# A nanobody against the helix and strand surface of Vsr

This site on Vsr, a DNA mismatch endonuclease from Pseudomonadota, posed a problem of mixed chemistry. A helix displayed greasy side chains among charged and polar ones, next to strands and a glycine-rich loop. A binder had to cover the nonpolar surface while compensating any polar groups that it took away from water.

Target sequence: MADTVSKETRSRIMAAVRGRNTQPELSLRSYLHRAGFRYRLHDKKLPGRPDLVFPKYGAVIFVNGCFWHGHDCTRFSWPKTREAFWCEKILGNKNRDARNHMELLLAGWRVAIVWGCSLQGKTSLGIDTVASECVRWLGSTEQTLSIFGSGTRAGGR

Starting nanobody (VHH): QVQLVEYGGGSVQAGGYLRLSCVASGSVYGIDLMGWYRQAPGKERELVASIASDGSTGYADSVKGRFTISRDNAKNTVYLQMNSLKPEDTAVYYCAALEHSRPLLLYWGQGTQVTVSS

Co-folded model of the target and the binder:
Amino acid sequence: MADTVSKETRSRIMAAVRGRNTQPELSLRSYLHRAGFRYRLHDKKLPGRPDLVFPKYGAVIFVNGCFWHGHDCTRFSWPKTREAFWCEKILGNKNRDARNHMELLLAGWRVAIVWGCSLQGKTSLGIDTVASECVRWLGSTEQTLSIFGSGTRAGGR
Amino acid sequence: QVQLVEYGGGSVQAGGYLRLSCVASGSVYGIDLMGWYRQAPGKERELVASIASDGSTGYADSVKGRFTISRDNAKNTVYLQMNSLKPEDTAVYYCAALEHSRPLLLYWGQGTQVTVSS
């Protein structure tokens, strides 16, 4: 049987990363609202229930925790053995995320991902920097955006 | 800078089979997901099957048990084995690839016609 420590640890991880209205998400929402943007939250009709939906801009923003969504960054490491359940869940989430985002893009939505490493910890860019980039992107014609923390870059060595 | 090329479309009678392939070239190292979408006349484009770089798969309910997606990492090629084909499977099939983590970029192939006659 799974030991009690393992179940408690699993429960805390799931509550922390699955909870809507996380502190980073709330900070971003507040900034965007003060900047004059209006949005819908967690629209159940859209693939992946995007955290923020901006119909005026044809855009959605996901605020993703790096652990739960398997982001390749310094805040993420694959769980060890005894954590096979977590590895299977994280891999499933990555595949589901990609499929949901592909569906949104196909339907004409613009899609942004704000990774937790950009808002928390030593890799944080700070809320002002992240929110300003979201504002720039919302006002642009770019179809996609991915904001991640300092010291990690796509395709870089 | 990813290019996707589909192969294997064609016409077949109901109950038959086809195997589609999609070859990715260019800057393929960042691709997290490849898959197949299809669009029948008068319908919205829909996911058929997807496969992540680690081999994990997903399928639309309408094709489970009949279609199998697989990947050859050495060739950067994704396959769709389509068995027990039905007229409802008639569509243009598109290969898609997604760079997901850094950056978020979506690539499409040109599409290949699959026609299943009764």

All structures and binding changes described here were computed, and none was measured. Numbering runs sequentially along each chain and follows no antibody scheme. Each trial made replacements in the template, meaning the best binder so far.

## The CDR3 tip and the target's loops

The first trial made the replacement Arg102Ser in CDR3, the nanobody's third binding loop. The arginine had formed a salt bridge with target Asp72, hydrogen-bonded to the backbones of Asp72 and Arg153, and rested against Phe148 and Thr152. Introduced into the template, Arg102Ser produced a predicted gain in binding and was kept. The serine hydrogen-bonded to target His71, touched Phe148 and Ala154, and paired its backbone with that of Gly155. A smaller residue probably let the loops approach more closely, although contacts also shifted elsewhere, with binder Leu47 reaching target Glu103 and Leu106.

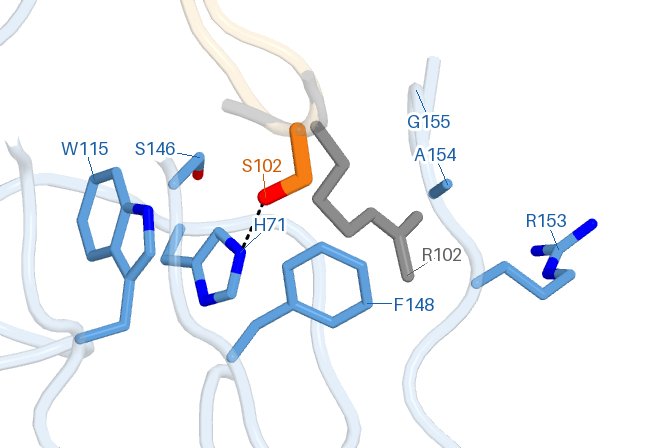
Arg102Ser, with the old side chain in gray, the new one in orange, and target residues including His71, Phe148 and Gly155 in blue. The close-ups each come from a single predicted structure, whose polar contacts are dashed; the text follows the consensus of the predictions, so the two can differ.

The next trial combined Asp32Tyr + Gly58Tyr + Ser102Phe. Asp32 had no steady partner, Gly58 only grazed target Arg99, and Ser102 held the loop contacts just described. Carrying these replacements, the binder was predicted to bind far worse than the template, which stayed as it was. No reliable bound structure emerged. Phenylalanine may have crowded the target's loops, but either tyrosine could also have been responsible.

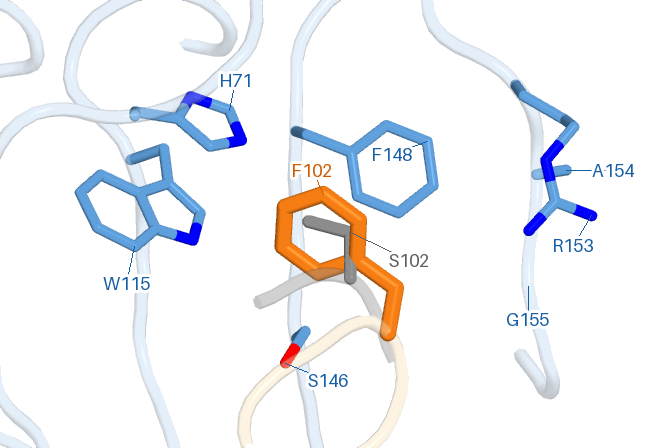
Ser102Phe beside target His71, Trp115, Phe148 and Gly155.

## CDR2 and the polar side of the helix

Ser56Asp altered a CDR2 serine that had hydrogen-bonded to target Asn95. With the binder carrying it, computed affinity rose, and the variant became the template. The aspartate formed a salt bridge with target Arg99, along with a hydrogen bond involving the backbone. Pairing a carboxylate with the positively charged arginine was probably worth more than the neutral bond it replaced.

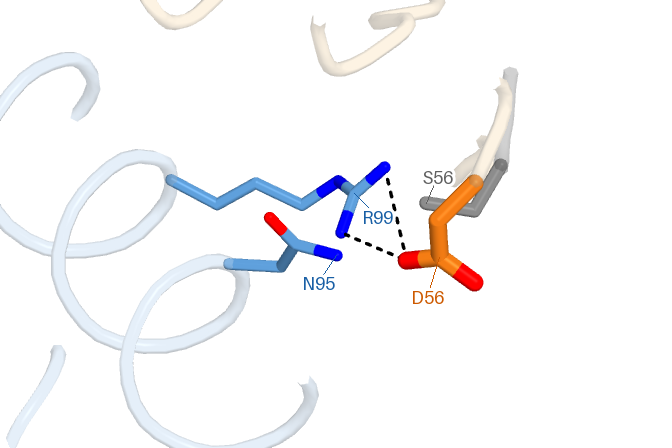
Ser56Asp with target Asn95 and Arg99.

## Where the helix meets the strands

Leu33Val + Ile51Tyr + His100Met changed all three binding loops. Leu33 had lain against target Ala98, Arg99 and Met102, while Ile51 had brushed Arg99. Binder His100 had touched target Asp97, Ala98 and His101, hydrogen-bonding to the last. The verdict on this variant was weaker predicted binding, and it was set aside.

Val33 no longer reached target Arg99, Met100 lost target His101, and Tyr51 found no steady partner. Hydrogen bonds from binder Ser50, Asp56 and Ser101 also disappeared. The interface seemed to have loosened in several places, with no single replacement identifiable as the cause.

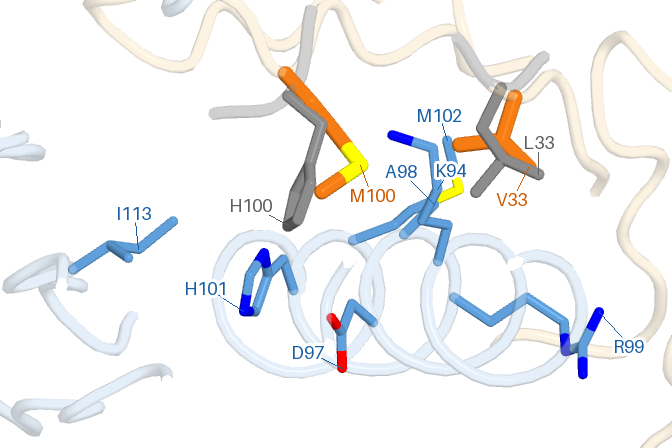
His100Met and Leu33Val against target Asp97, Ala98, Arg99, His101 and Met102.

His100Ile then replaced that histidine alone, exchanging the ring that bonded to target His101 for a branched hydrocarbon. Introduced into the template, it produced a large loss in modelled binding and was dropped. The variant could not be placed confidently on the target. Losing the hydrogen bond may have been costly in this sequence background, but there were no new contacts to inspect.

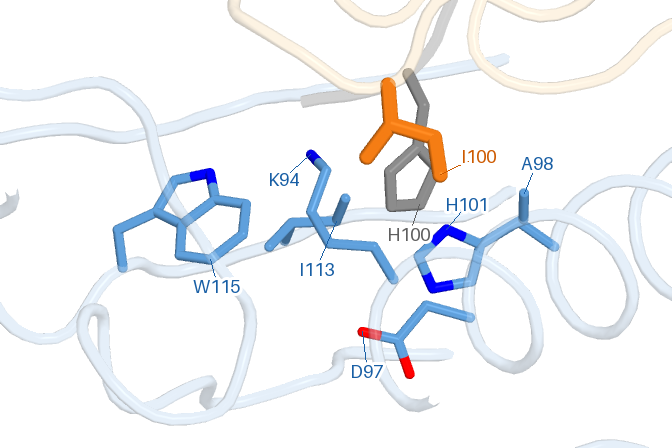
His100Ile near target Asp97, Ala98, His101 and Ile113.

Met34Glu + His100Ile + Leu104Phe followed. Met34 had no lasting target contact, and His100 still held its place on the helix. Leu104 had touched target Val111, Ile113 and Thr144, with a backbone hydrogen bond to Thr144. Carrying all three replacements, the binder was predicted to bind better than the template and took its place.

Phe104 kept the leucine's contacts and added target His101 and Leu105, spanning strands and helix. Ile100 sat against target Asp97, Ala98 and His101 without a hydrogen bond, and Glu34 made no steady contact. In the binder's framework, Tyr37 and Trp108 picked up target Met102 as Leu47 let go of the helix. The aromatic ring's reach plausibly helped, but this trial did not isolate it. The clearer lesson was that a replacement harmful on its own, His100Ile, could belong to a favorable combination.

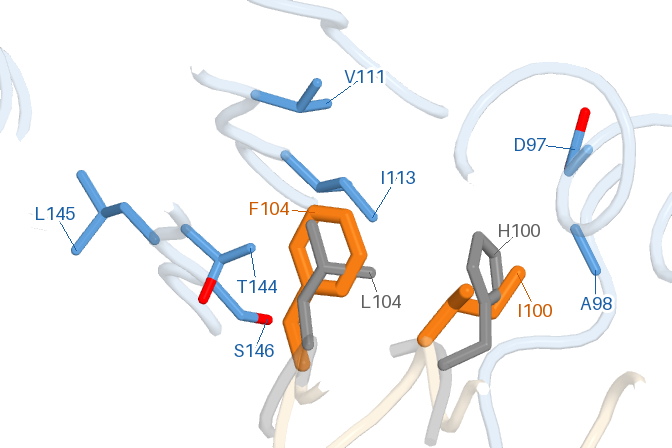
Leu104Phe and His100Ile with target Asp97, Ala98, Val111, Ile113 and Thr144.

## The middle of the helix

Ser50Tyr replaced a CDR2 serine that had hydrogen-bonded to target Arg99. With the binder carrying it, expected affinity fell sharply, so the template was retained. No trustworthy arrangement of the complex was found. Tyrosine also has a hydroxyl, but holds it beyond a bulky ring, which probably did not fit where the serine had met the arginine.

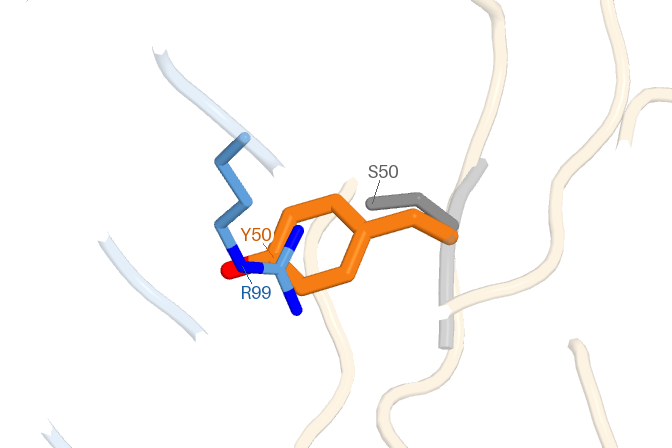
Ser50Tyr overlaid on the template's pose, with target Arg99.

Ser50Ile + Thr57Ser + Leu98Tyr changed the same serine, a threonine that skimmed target Arg99, and a leucine seated on target Ala98, His101 and Met102. For this variant the prediction was far worse binding, and it was discarded without yielding a dependable structure. Isoleucine cannot make a side-chain hydrogen bond, and tyrosine might have overfilled the leucine's place, but the effects could not be separated.

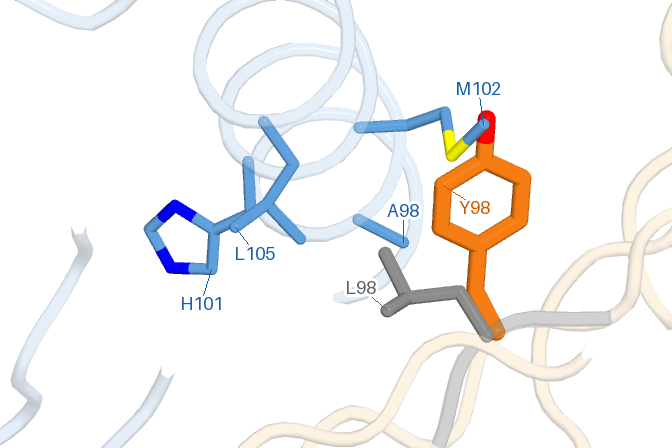
Leu98Tyr overlaid on the template's pose, with target Ala98, His101, Met102 and Leu105.

## CDR3 along the strands

Ser101Lys + Phe104Leu altered a serine with a backbone hydrogen bond to target Ser146, together with the ring that spanned helix and strands. Introduced into the template, the pair produced a large predicted loss in binding and was not kept. The binder's position became uncertain. A long, charged lysine may have disturbed the close backbone approach, and the smaller leucine may have contributed.

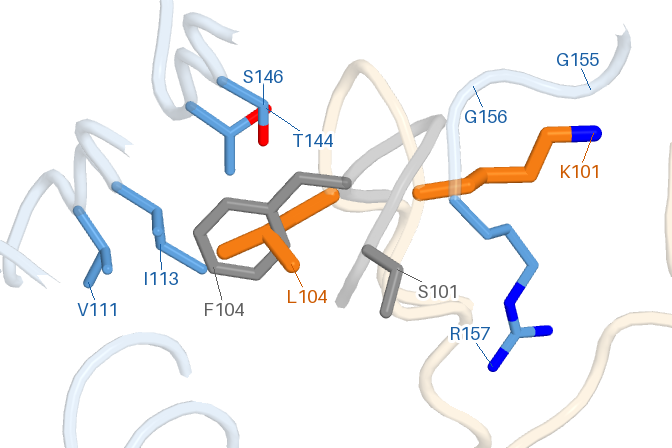
Phe104Leu and Ser101Lys with target Val111, Ile113, Thr144, Ser146 and Arg157.

Phe104Ile changed only the ring, which had touched target His101, Leu105, Val111, Ile113 and Thr144. Carrying it, the binder was computed to bind far worse than the template, so phenylalanine stayed. No convincing complex was obtained. Hydrophobicity alone was apparently insufficient, perhaps because isoleucine is shorter and branches right beside the backbone.

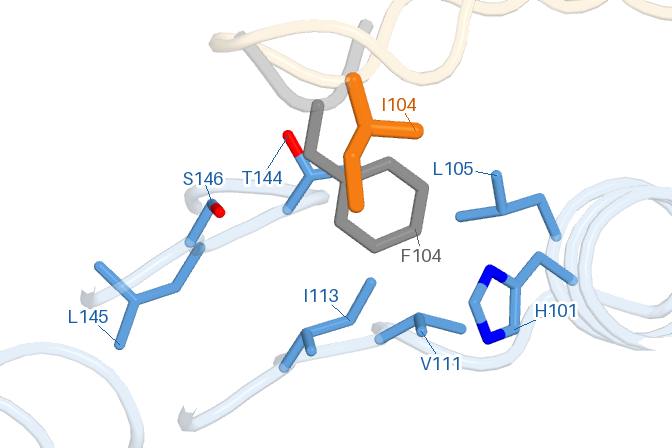
Phe104Ile among target His101, Leu105, Val111, Ile113 and Thr144.

Ser102Arg + Phe104Leu restored two starting residues. In this template Ser102 touched only target Phe148, while Phe104 bridged helix and strands. With the binder carrying both replacements, predicted affinity held about steady, and the template was left unchanged.

Arg102 touched target Phe148 and hydrogen-bonded to the backbone of Asp72, and binder Ser101 switched its backbone bond from target Ser146 to His71. Leu104 kept the strand contacts but lost the helix. The new loop bonds may have offset that loss. Phenylalanine was thus not indispensable, even with isoleucine at binder position 100.

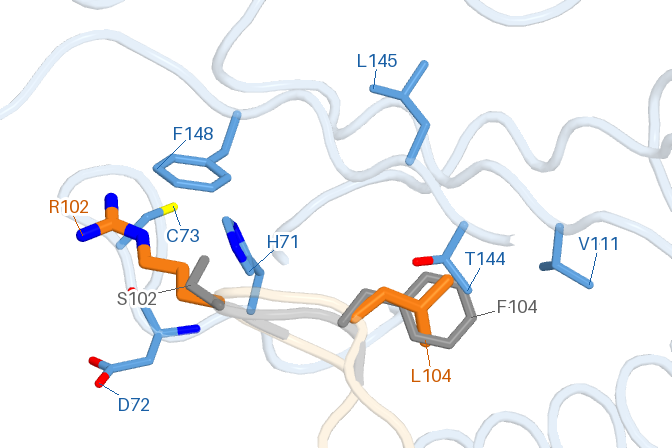
Phe104Leu and Ser102Arg with target His71, Asp72, Val111, Thr144 and Phe148.

Phe104Ser put a small polar residue in place of the ring covering target Leu105, Val111 and Ile113. The result for this variant was much weaker modelled binding, and it was rejected. Its placement was too uncertain to read contacts from, but serine probably left uncovered a nonpolar patch that phenylalanine, and in part leucine, could bury.

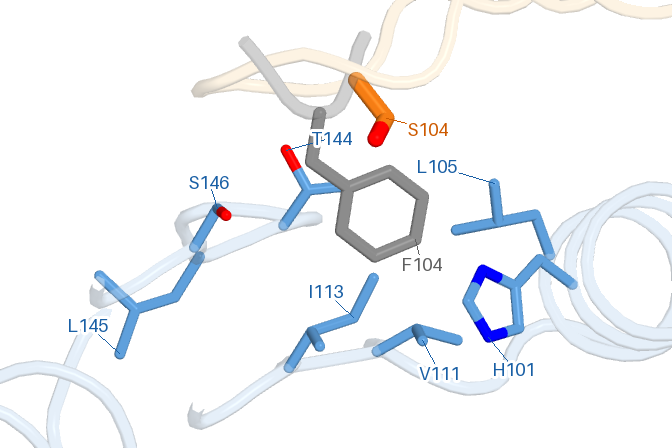
Phe104Ser among target His101, Leu105, Val111, Ile113 and Thr144.

## The helix face and the neighboring loops

Leu98Ala shortened the binder side chain lying on target Ala98, His101 and Met102. Introduced into the template, it produced a large loss in computed binding, and leucine was retained. No settled binding mode emerged. Since nothing else had changed, the likely explanation was that a lone methyl group could not fill the space against the helix.

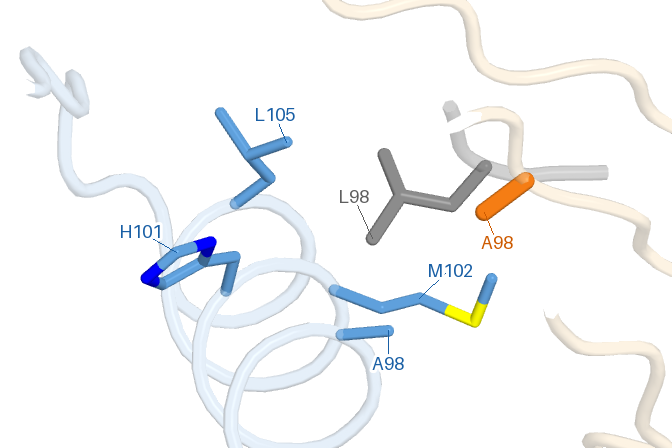
Leu98Ala facing target Ala98, His101, Met102 and Leu105.

Gly58Asp + Ser102Thr changed a glycine at the fringe of target Arg99 and the serine touching target Phe148. Carrying both, the binder was predicted to bind better and became the template.

Thr102 kept target Phe148 and recovered contacts that serine had made earlier: the hydrogen bond to His71, packing against Ala154, and backbone pairing with Gly155. Its extra methyl may have steadied the loop. Asp58 still only brushed target Arg99, though opposite charges can attract at a distance. Either replacement could have supplied the gain.

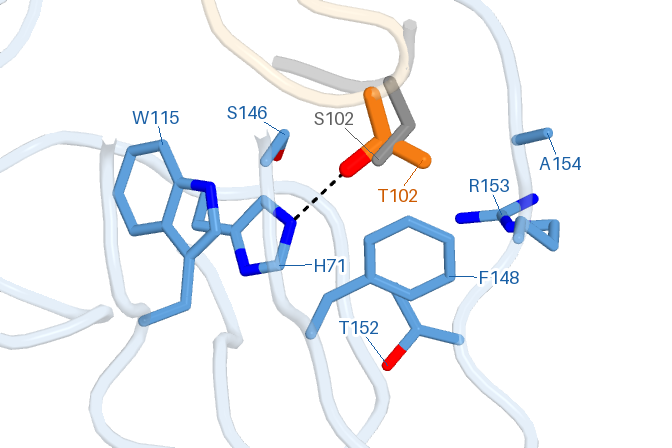
Ser102Thr beside target His71, Trp115, Phe148 and Ala154.

Thr57Leu + Leu98Asn replaced a threonine in marginal contact with target Arg99 and the leucine now resting on target Ala98 and Met102. With the binder carrying this pair, expected affinity fell steeply, and the template stood. The complex could not be modelled with confidence. Asparagine is near leucine in size, but its amide would probably suit that nonpolar surface poorly. A contribution from Thr57Leu could not be excluded.

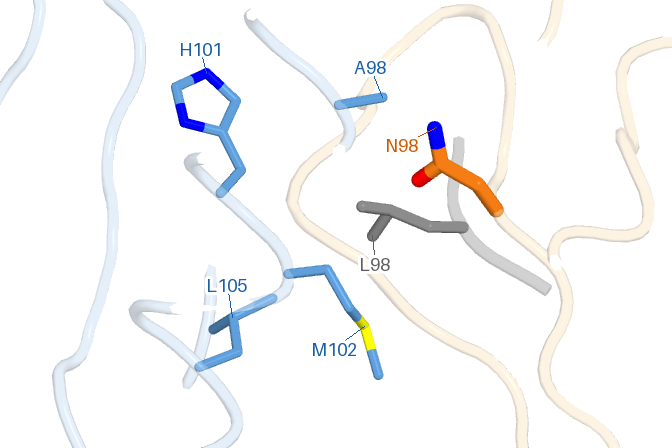
Leu98Asn overlaid on the template's pose, with target Ala98, His101, Met102 and Leu105.

## The whole interface

The best design carried Met34Glu + Ser56Asp + Gly58Asp + His100Ile + Arg102Thr + Leu104Phe relative to the start. It was predicted to bind far better than the starting nanobody, with a confidently modelled interface.

Final sequence: QVQLVEYGGGSVQAGGYLRLSCVASGSVYGIDLEGWYRQAPGKERELVASIASDGDTDYADSVKGRFTISRDNAKNTVYLQMNSLKPEDTAVYYCAALEISTPFLLYWGQGTQVTVSS

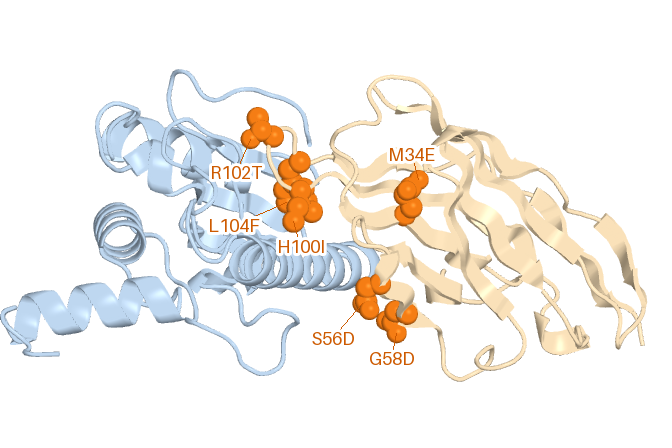
The final complex, with the target in pale blue, the binder in pale orange, and side chains that differ from the start as orange spheres.

The predictions favored nonpolar cover for target Ala98, Met102, Leu105 and Leu106, supplied by binder Leu33, Tyr37, Leu98, Leu106 and Trp108. Beside that patch, they favored polar partners for target Arg99: a small hydroxyl at binder position 50 and a carboxylate at 56. In CDR3, they favored serine at 101, a small hydroxyl-bearing residue at 102, and phenylalanine at 104 to span helix and strands, with leucine workable there in some backgrounds. The choice between histidine and isoleucine at 100 depended on the surrounding sequence.

The clearest things to avoid in the binder were tyrosine at 50, alanine at 98, and isoleucine or serine at 104. Less certainly, because they were tried only in combinations, the predictions also argued against isoleucine at 50, tyrosine or asparagine at 98, lysine at 101 and phenylalanine at 102.